The target is the bacterial killer suppression protein HigA.

Target sequence: MDISFKNNRIEKICNNEKVMSKHLDKQNAKKLKQRLFELRAASSLDKISHLPPPRLHELDQDRNGQFAVDLKHPFRLIFEPDHDPVPRKSDGGIDRTLISAIKIIEVGVDYHGK

Starting nanobody, numbered sequentially like the target: EVQLVESGGGLVQPGGSLTLSCAASGFTFRIRSTAWYRQAPGKKRELVAFIGSGGWSNYMDSVKGRFTISRDNAKNSVYLQMNSLRAEDTAVYYCAASRRGNGFTSWGQGTLVTVSS

Structure prediction before any mutation:
Amino acid sequence: MDISFKNNRIEKICNNEKVMSKHLDKQNAKKLKQRLFELRAASSLDKISHLPPPRLHELDQDRNGQFAVDLKHPFRLIFEPDHDPVPRKSDGGIDRTLISAIKIIEVGVDYHGK
Amino acid sequence: EVQLVESGGGLVQPGGSLTLSCAASGFTFRIRSTAWYRQAPGKKRELVAFIGSGGWSNYMDSVKGRFTISRDNAKNSVYLQMNSLRAEDTAVYYCAASRRGNGFTSWGQGTLVTVSS
Repeated sequence: MDISFKNNRIEKICNNEKVMSKHLDKQNAKKLKQRLFELRAASSLDKISHLPPPRLHELDQDRNGQFAVDLKHPFRLIFEPDHDPVPRKSDGGIDRTLISAIKIIEVGVDYHGK
Repeated sequence: EVQLVESGGGLVQPGGSLTLSCAASGFTFRIRSTAWYRQAPGKKRELVAFIGSGGWSNYMDSVKGRFTISRDNAKNSVYLQMNSLRAEDTAVYYCAASRRGNGFTSWGQGTLVTVSS
């Protein structure tokens, strides 16, 4: 999938090892590198497993329409579809088979909704 | 402003080896992530290997243990060492470099790798 970033700081954390190492411990940095590779390599969001290790899941409430994959518990990588409009099924849910671009919103946030 | 030139492709027998090179100009190479992609006829382009600015690497599953990506910042170059080549590795190989923000912004013309007896 095509990957964009909310801002330059998030991009540097994801793509510059010196900046990454300042913001994440070694285990989270290793997992981030692996998750980003999986996301880049996948043709669509439906290819990312809802099971560990990535454990893809959709967020709700104030993060409705955003998704998370796991780093080192409780930390996550948070992103959203980078489509306008966002593809949806007839039931109103996001159609993950049609998501081919994502935007990284937050890196290394607490598992329970931060 | 960024140029990438791939080289080192050719015809090789199954089980053989090849080294691909990518020479970069027009940007500060040492701070950029780079990758090798490949595209076989009638197939989608696929990510083969990635190398970060700090030298960390990731590989697609089918090439792990056979391919090695490396970089030489002094020569503004990235390399793909391909060992134990198989017919399925036949493709045009492209070098790509990241720019700030979104995805890879520069692609080379590609170098053809053919694995055939």

All structures are computed, and the effect of each substitution is inferred from a predicted interface rather than measured.

## Variant 1: position 102

The substitution p.Asn102Phe replaces a binder CDR3 asparagine that only grazes target Ile3, Ser4 and Phe5. Predicted affinity is essentially unchanged, and the starting design remains the template, the best design so far. The phenylalanine merely brushes target Ile3, so its ring apparently finds little surface to bury.

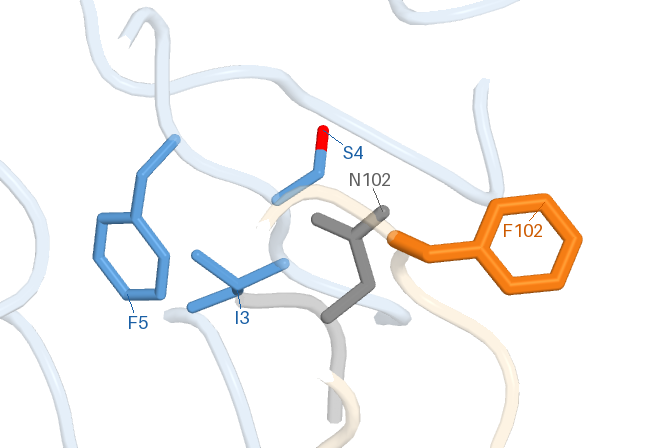
The p.Asn102Phe site, with the old side chain in gray, the new one in orange and target Ile3, Ser4 and Phe5 in blue. Each close-up shows one of several predicted models, with close polar atoms joined by dashes; the text counts only contacts that most of the models share.

## Variant 2: position 50

Binder Phe50, in CDR2, rests against Phe37 on a target helix. With p.Phe50Thr, predicted affinity falls sharply, and the template is kept. The variant cannot be placed reliably on the target, probably because a small, polar threonine cannot reproduce the packing between aromatic rings.

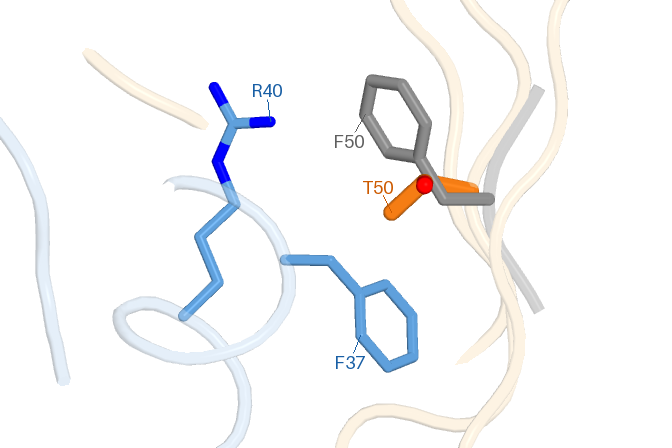
The p.Phe50Thr site with target Phe37 and Arg40.

## Variant 3: position 58

The substitution p.Asn58Met changes another CDR2 residue that lies against target Phe37. Predicted affinity rises, and this variant becomes the template. Met58 packs along target Lys33, Gln34 and Phe37, while binder Trp56 gains a hydrogen bond to the backbone of target Asn15. A longer, flexible, nonpolar side chain likely suits this helix face, which offers an aromatic ring and the hydrocarbon portions of polar side chains.

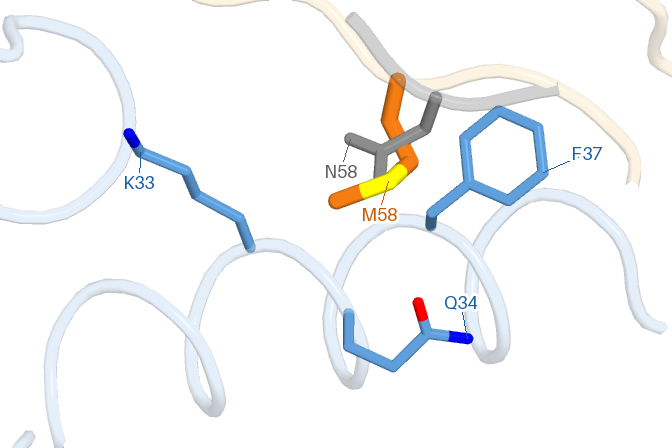
The p.Asn58Met site with target Lys33, Gln34 and Phe37.

## Variant 4: position 52

In p.Gly52Leu, a branched side chain is added to a CDR2 glycine that lightly touches target Asn15. Predicted affinity falls, so Gly52 stays. The leucine reaches target Glu17 and Lys33, but the binder shifts. Although its Ser33 gains a hydrogen bond to target Asn15, its Trp56 loses both the bond to that residue's backbone and the packing against target Met20. The added bulk seems to displace better contacts than it creates.

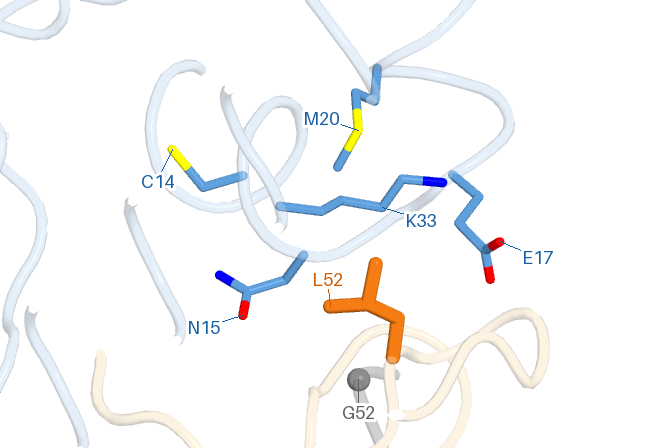
The p.Gly52Leu site with target Asn15, Glu17, Met20 and Lys33.

## Variant 5: position 50

In the current template, binder Phe50 lies against target Phe37 and Arg40. The substitution p.Phe50Met brings a large fall in predicted affinity and is not retained. Methionine touches the same residues, and binder Arg100 even gains packing and a hydrogen bond with target Asn8, so the contacts alone do not explain the result. Taken with the threonine variant, it suggests that this position needs the broad, rigid surface of a ring.

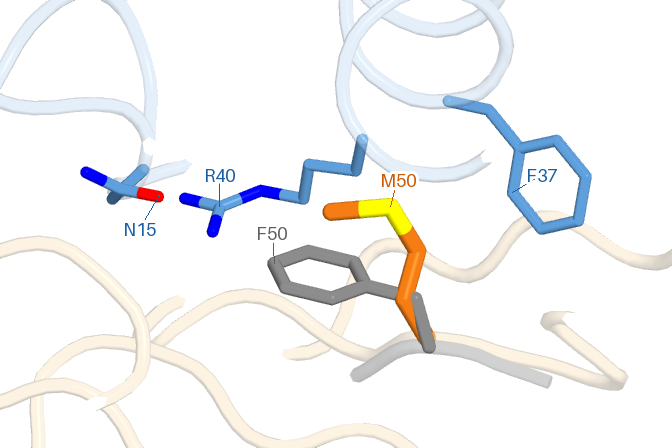
The p.Phe50Met site with target Asn15, Phe37 and Arg40.

## Variant 6: position 33

The substitution p.Ser33Arg enlarges a CDR1 serine in marginal contact with target Arg40. Predicted affinity falls steeply, leaving the template as it is. No dependable arrangement of the complex emerges. A long, positive side chain may be too crowded here and may also be repelled by the target arginine.

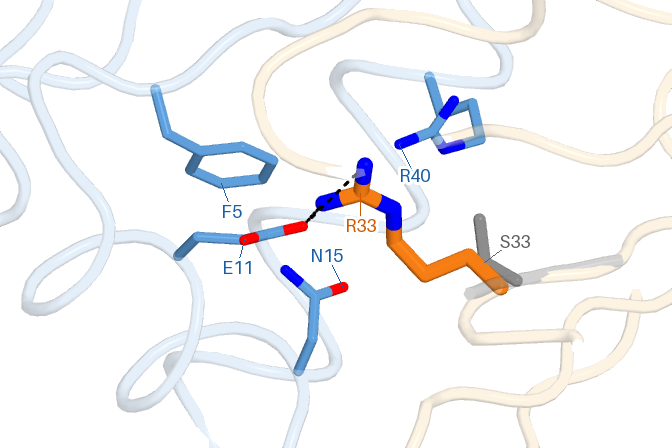
The p.Ser33Arg site with target Phe5, Glu11, Asn15 and Arg40.

## Variant 7: position 54

Binder Gly54, in CDR2, shares a main-chain hydrogen bond with target Asn15. With p.Gly54Asn, predicted affinity falls, and the glycine is kept. The asparagine packs against target Asn16 and Lys18, and binder Ser33 gains a hydrogen bond to target Asn15. These additions apparently fail to replace the main-chain bond, which may depend on a loop shape that glycine adopts more easily.

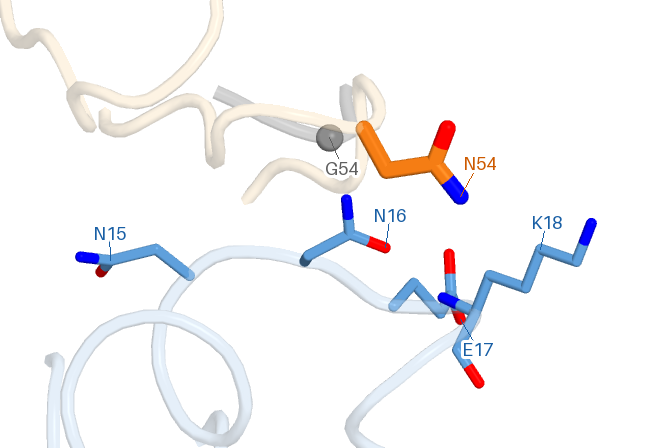
The p.Gly54Asn site with target Asn15, Asn16, Glu17 and Lys18.

## Variant 8: position 100

The substitution p.Arg100Gly removes a CDR3 side chain that only skims target Glu11. Predicted affinity rises, and Gly100 enters the template. Contact with Glu11 remains faint, but neighboring binder Gly101 gains a main-chain hydrogen bond with Phe5 on a target strand. The arginine forms no steady salt bridge, so its removal probably costs little, while glycine may let the loop settle against the strand.

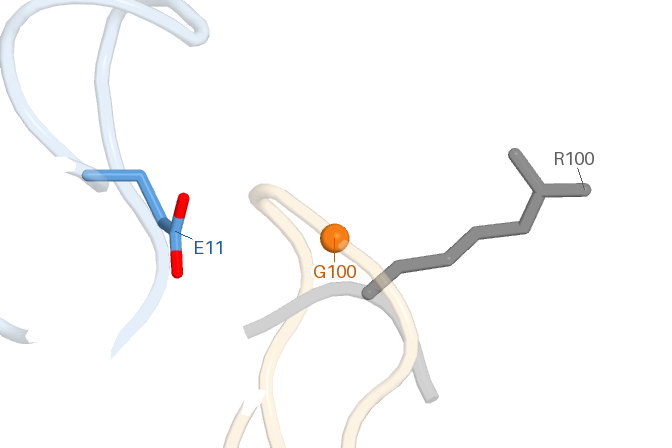
The p.Arg100Gly site with target Glu11.

## Variant 9: position 32

Binder Arg32, in CDR1, forms a salt bridge with target Glu11, and p.Arg32Tyr exchanges it for a neutral aromatic residue. The fall in predicted affinity is large, and the template stands. Tyrosine finds no lasting contact. Binder Ser53, Gly101 and Gly103 also lose their main-chain hydrogen bonds with target Asn15, Phe5 and Ile3, respectively. The charge pair therefore appears to help hold the other loops in place.

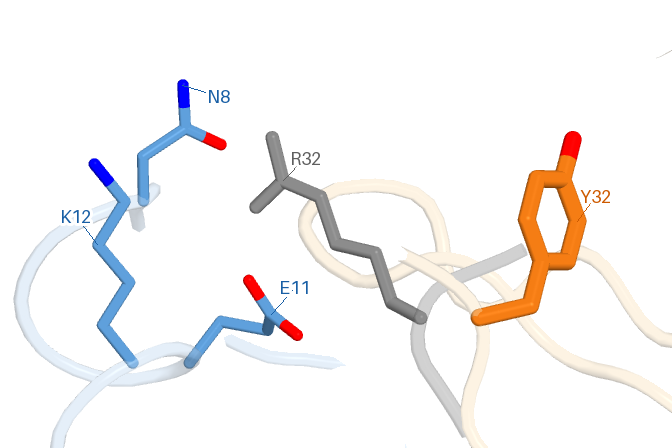
The p.Arg32Tyr site with target Asn8, Glu11 and Lys12.

## Variant 10: positions 33, 52 and 59

The combination p.Ser33Thr/p.Gly52Leu/p.Tyr59Asn alters residues with only glancing contacts: binder Ser33 and Gly52 with target Asn15, and binder Tyr59 with target Phe37. Predicted affinity falls markedly, and none of the substitutions is kept. The binder's placement becomes uncertain. Leu52 is unfavorable alone in variant 4, and Thr33 may add crowding nearby, but the individual effects cannot be separated.

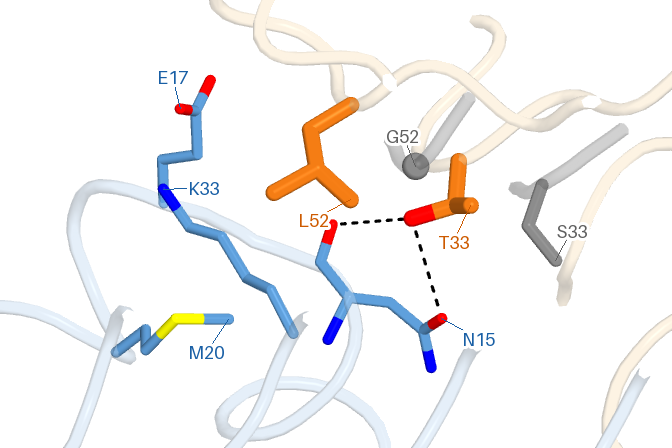
The p.Gly52Leu and p.Ser33Thr sites with target Asn15, Glu17, Met20 and Lys33.

## Variant 11: positions 54, 56 and 100

This variant carries p.Gly54Asn/p.Trp56Phe/p.Gly100Arg. In the template, Gly54 brushes target Asn15, Asn16 and Glu17, and Gly100 grazes target Glu11. Binder Trp56 covers target Asn15, Glu17, Met20 and Lys33 and hydrogen-bonds to the Asn15 backbone. Predicted affinity falls far below that of the template, which is retained. No reliable complex is available to interpret. Asn54 and Arg100 have each fared worse than glycine, so the result says little about Phe56 itself.

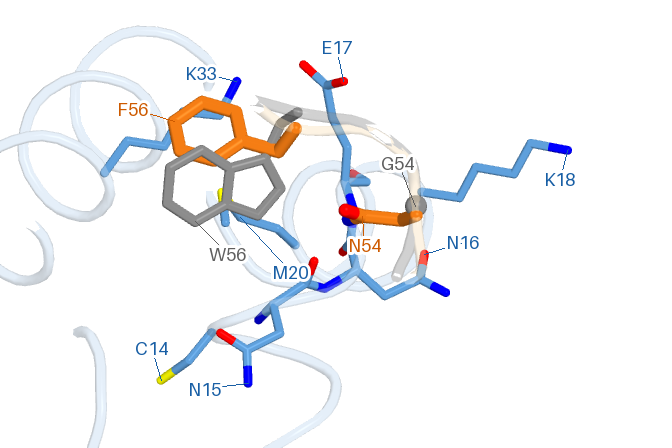
The p.Trp56Phe and p.Gly54Asn sites, overlaid on the template's pose, with target Asn15, Asn16, Glu17, Met20 and Lys33.

## Variant 12: position 53

The substitution p.Ser53Thr adds a methyl group to a CDR2 serine whose main chain hydrogen-bonds with that of target Asn15. Predicted affinity falls, and the template keeps serine. Threonine preserves the bond and adds another to the Asn15 backbone, so the contacts do not account for the loss. Its branched side chain may fit the loop less comfortably.

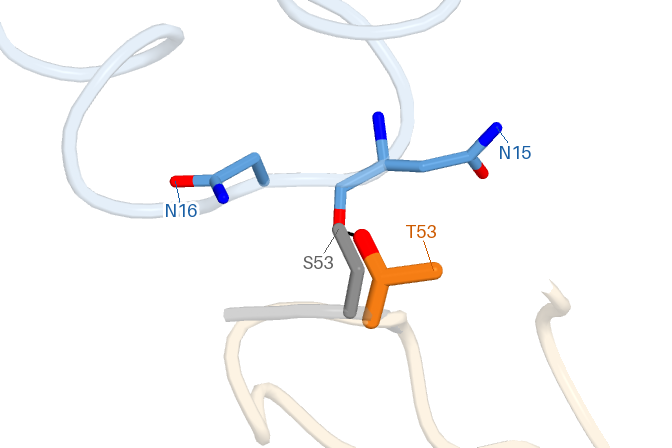
The p.Ser53Thr site with target Asn15 and Asn16.

## Variant 13: positions 56, 101 and 104

The combination p.Trp56Phe/p.Gly101Ser/p.Phe104Pro spans CDR2 and CDR3. Binder Trp56 lies on target Asn15, Glu17, Met20 and Lys33 and bonds to the Asn15 backbone. Binder Gly101 pairs with the main chain of target Phe5, and binder Phe104 leans on target Arg40. Predicted affinity rises, and all three substitutions pass into the template.

Phe56 covers the same patch without the hydrogen bond, suggesting that aromatic packing matters more there. Ser101 bonds to target Asn8 in place of Phe5, while Pro104 makes no stable contact. Binder Thr105 gains a hydrogen bond to target Asp2, and binder Gly103 loses its bond with target Ile3. CDR3 seems to rearrange, but no single substitution can be credited.

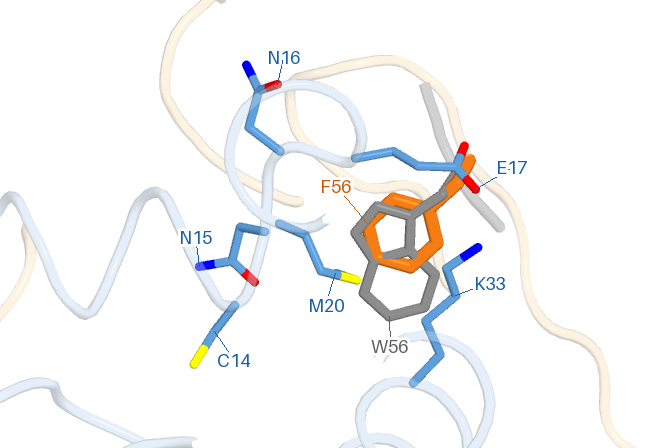
The p.Trp56Phe site with target Asn15, Glu17, Met20 and Lys33.

## Variant 14: position 104

The substitution p.Pro104Phe returns phenylalanine to a CDR3 position where proline has no consistent partner. Predicted affinity rises, making this variant the template. The ring again packs against target Arg40, although binder Thr105 loses its bond to target Asp2. An aromatic face probably suits the flat, positive end of the arginine. The comparison also implies that the gain in variant 13 comes from Phe56, Ser101 or both, despite the proline.

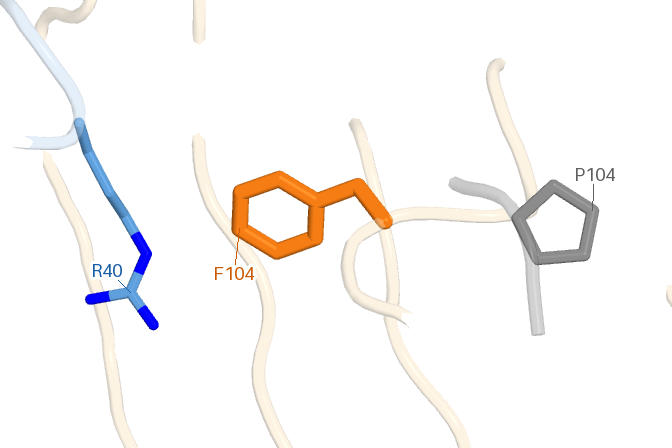
The p.Pro104Phe site with target Arg40, the preceding binder overlaid on the variant's pose.

## Variant 15: positions 33, 54 and 58

Each substitution in p.Ser33His/p.Gly54Gln/p.Met58Trp adds bulk. Binder Ser33 lightly touches target Asn15, binder Gly54 skims target Asn15 through Glu17, and binder Met58 lies along target Lys33, Gln34 and Phe37. Predicted affinity falls sharply, and the template is unchanged. The variant has no well-defined position on the target. Crowding is a plausible cause, though it cannot be assigned to one site.

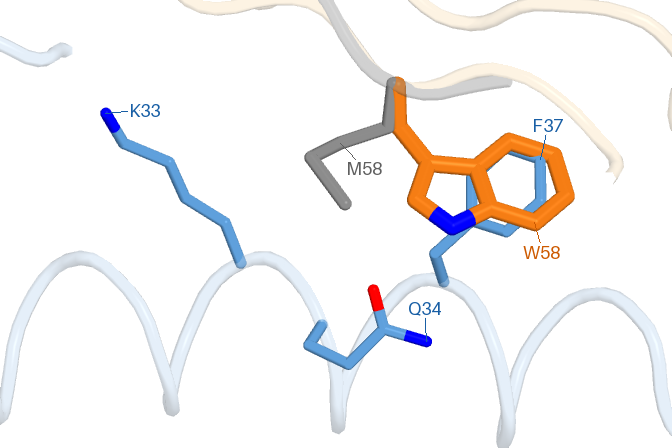
The p.Met58Trp site, overlaid on the template's pose, with target Lys33, Gln34 and Phe37.

## Variant 16: positions 50, 59 and 101

This variant carries p.Phe50Val/p.Tyr59Asp/p.Ser101Gly. Binder Phe50 sits against target Phe37 and Arg40, and binder Tyr59 grazes that same Phe37. In the current template, Ser101 packs against target Phe5 and Asn7 and shares a main-chain hydrogen bond with Phe5. A steep fall in predicted affinity follows, and the template is kept. The modelled complex is too uncertain to show new contacts. Loss of the Phe50 ring is a likely contributor, given variants 2 and 5, but the other substitutions may also matter.

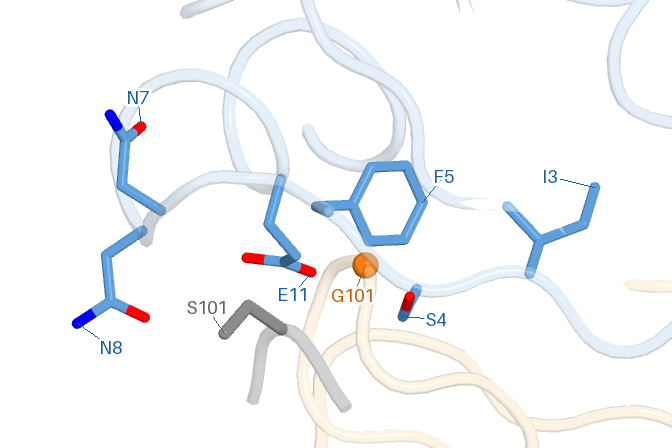
The p.Ser101Gly site, overlaid on the template's pose, with target Phe5, Asn7, Asn8 and Glu11.

## What the predictions favor

The best design is variant 14, which carries p.Trp56Phe/p.Asn58Met/p.Arg100Gly/p.Gly101Ser relative to the start. Its predicted affinity is far higher than the starting design's, and its interface is modelled with confidence.

Final sequence: EVQLVESGGGLVQPGGSLTLSCAASGFTFRIRSTAWYRQAPGKKRELVAFIGSGGFSMYMDSVKGRFTISRDNAKNSVYLQMNSLRAEDTAVYYCAASRGSNGFTSWGQGTLVTVSS

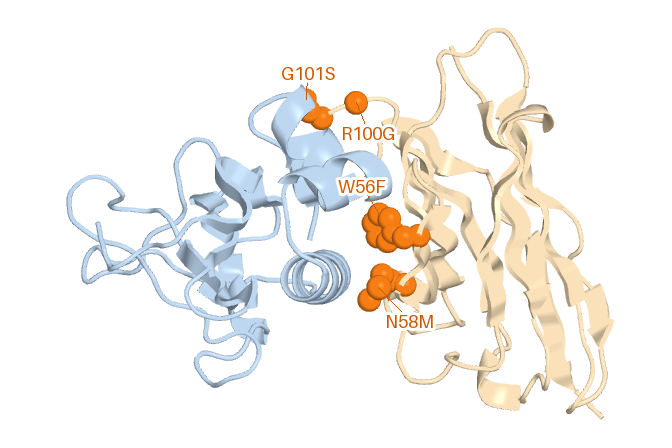
The whole final complex, with the target in pale blue, the binder in pale orange and the side chains that differ from the start as orange spheres.

The predictions favor a binder that covers the helix face around target Phe37 and Arg40 with nonpolar side chains: framework Leu47, aromatic Phe50 and Phe104, and flexible Met58. A further ring at binder position 56 covers target Asn15, Glu17, Met20 and Lys33, and phenylalanine suffices there.

Polar contacts appear to set the alignment. Binder Arg32 supplies a positive charge for target Glu11 and a hydrogen bond to target Asn8. Small serines at binder positions 53 and 101 pair through their main chains with target Asn15 and Phe5, respectively, and glycine is preferred to arginine at binder position 100.

The predictions disfavor removing the binder's Phe50 ring, exchanging its Arg32 for tyrosine or placing proline at position 104. They also disfavor every enlargement tried at binder positions 33, 52, 53 and 54, where the loops approach target Asn15 and small residues seem to fit best, even when larger ones add contacts.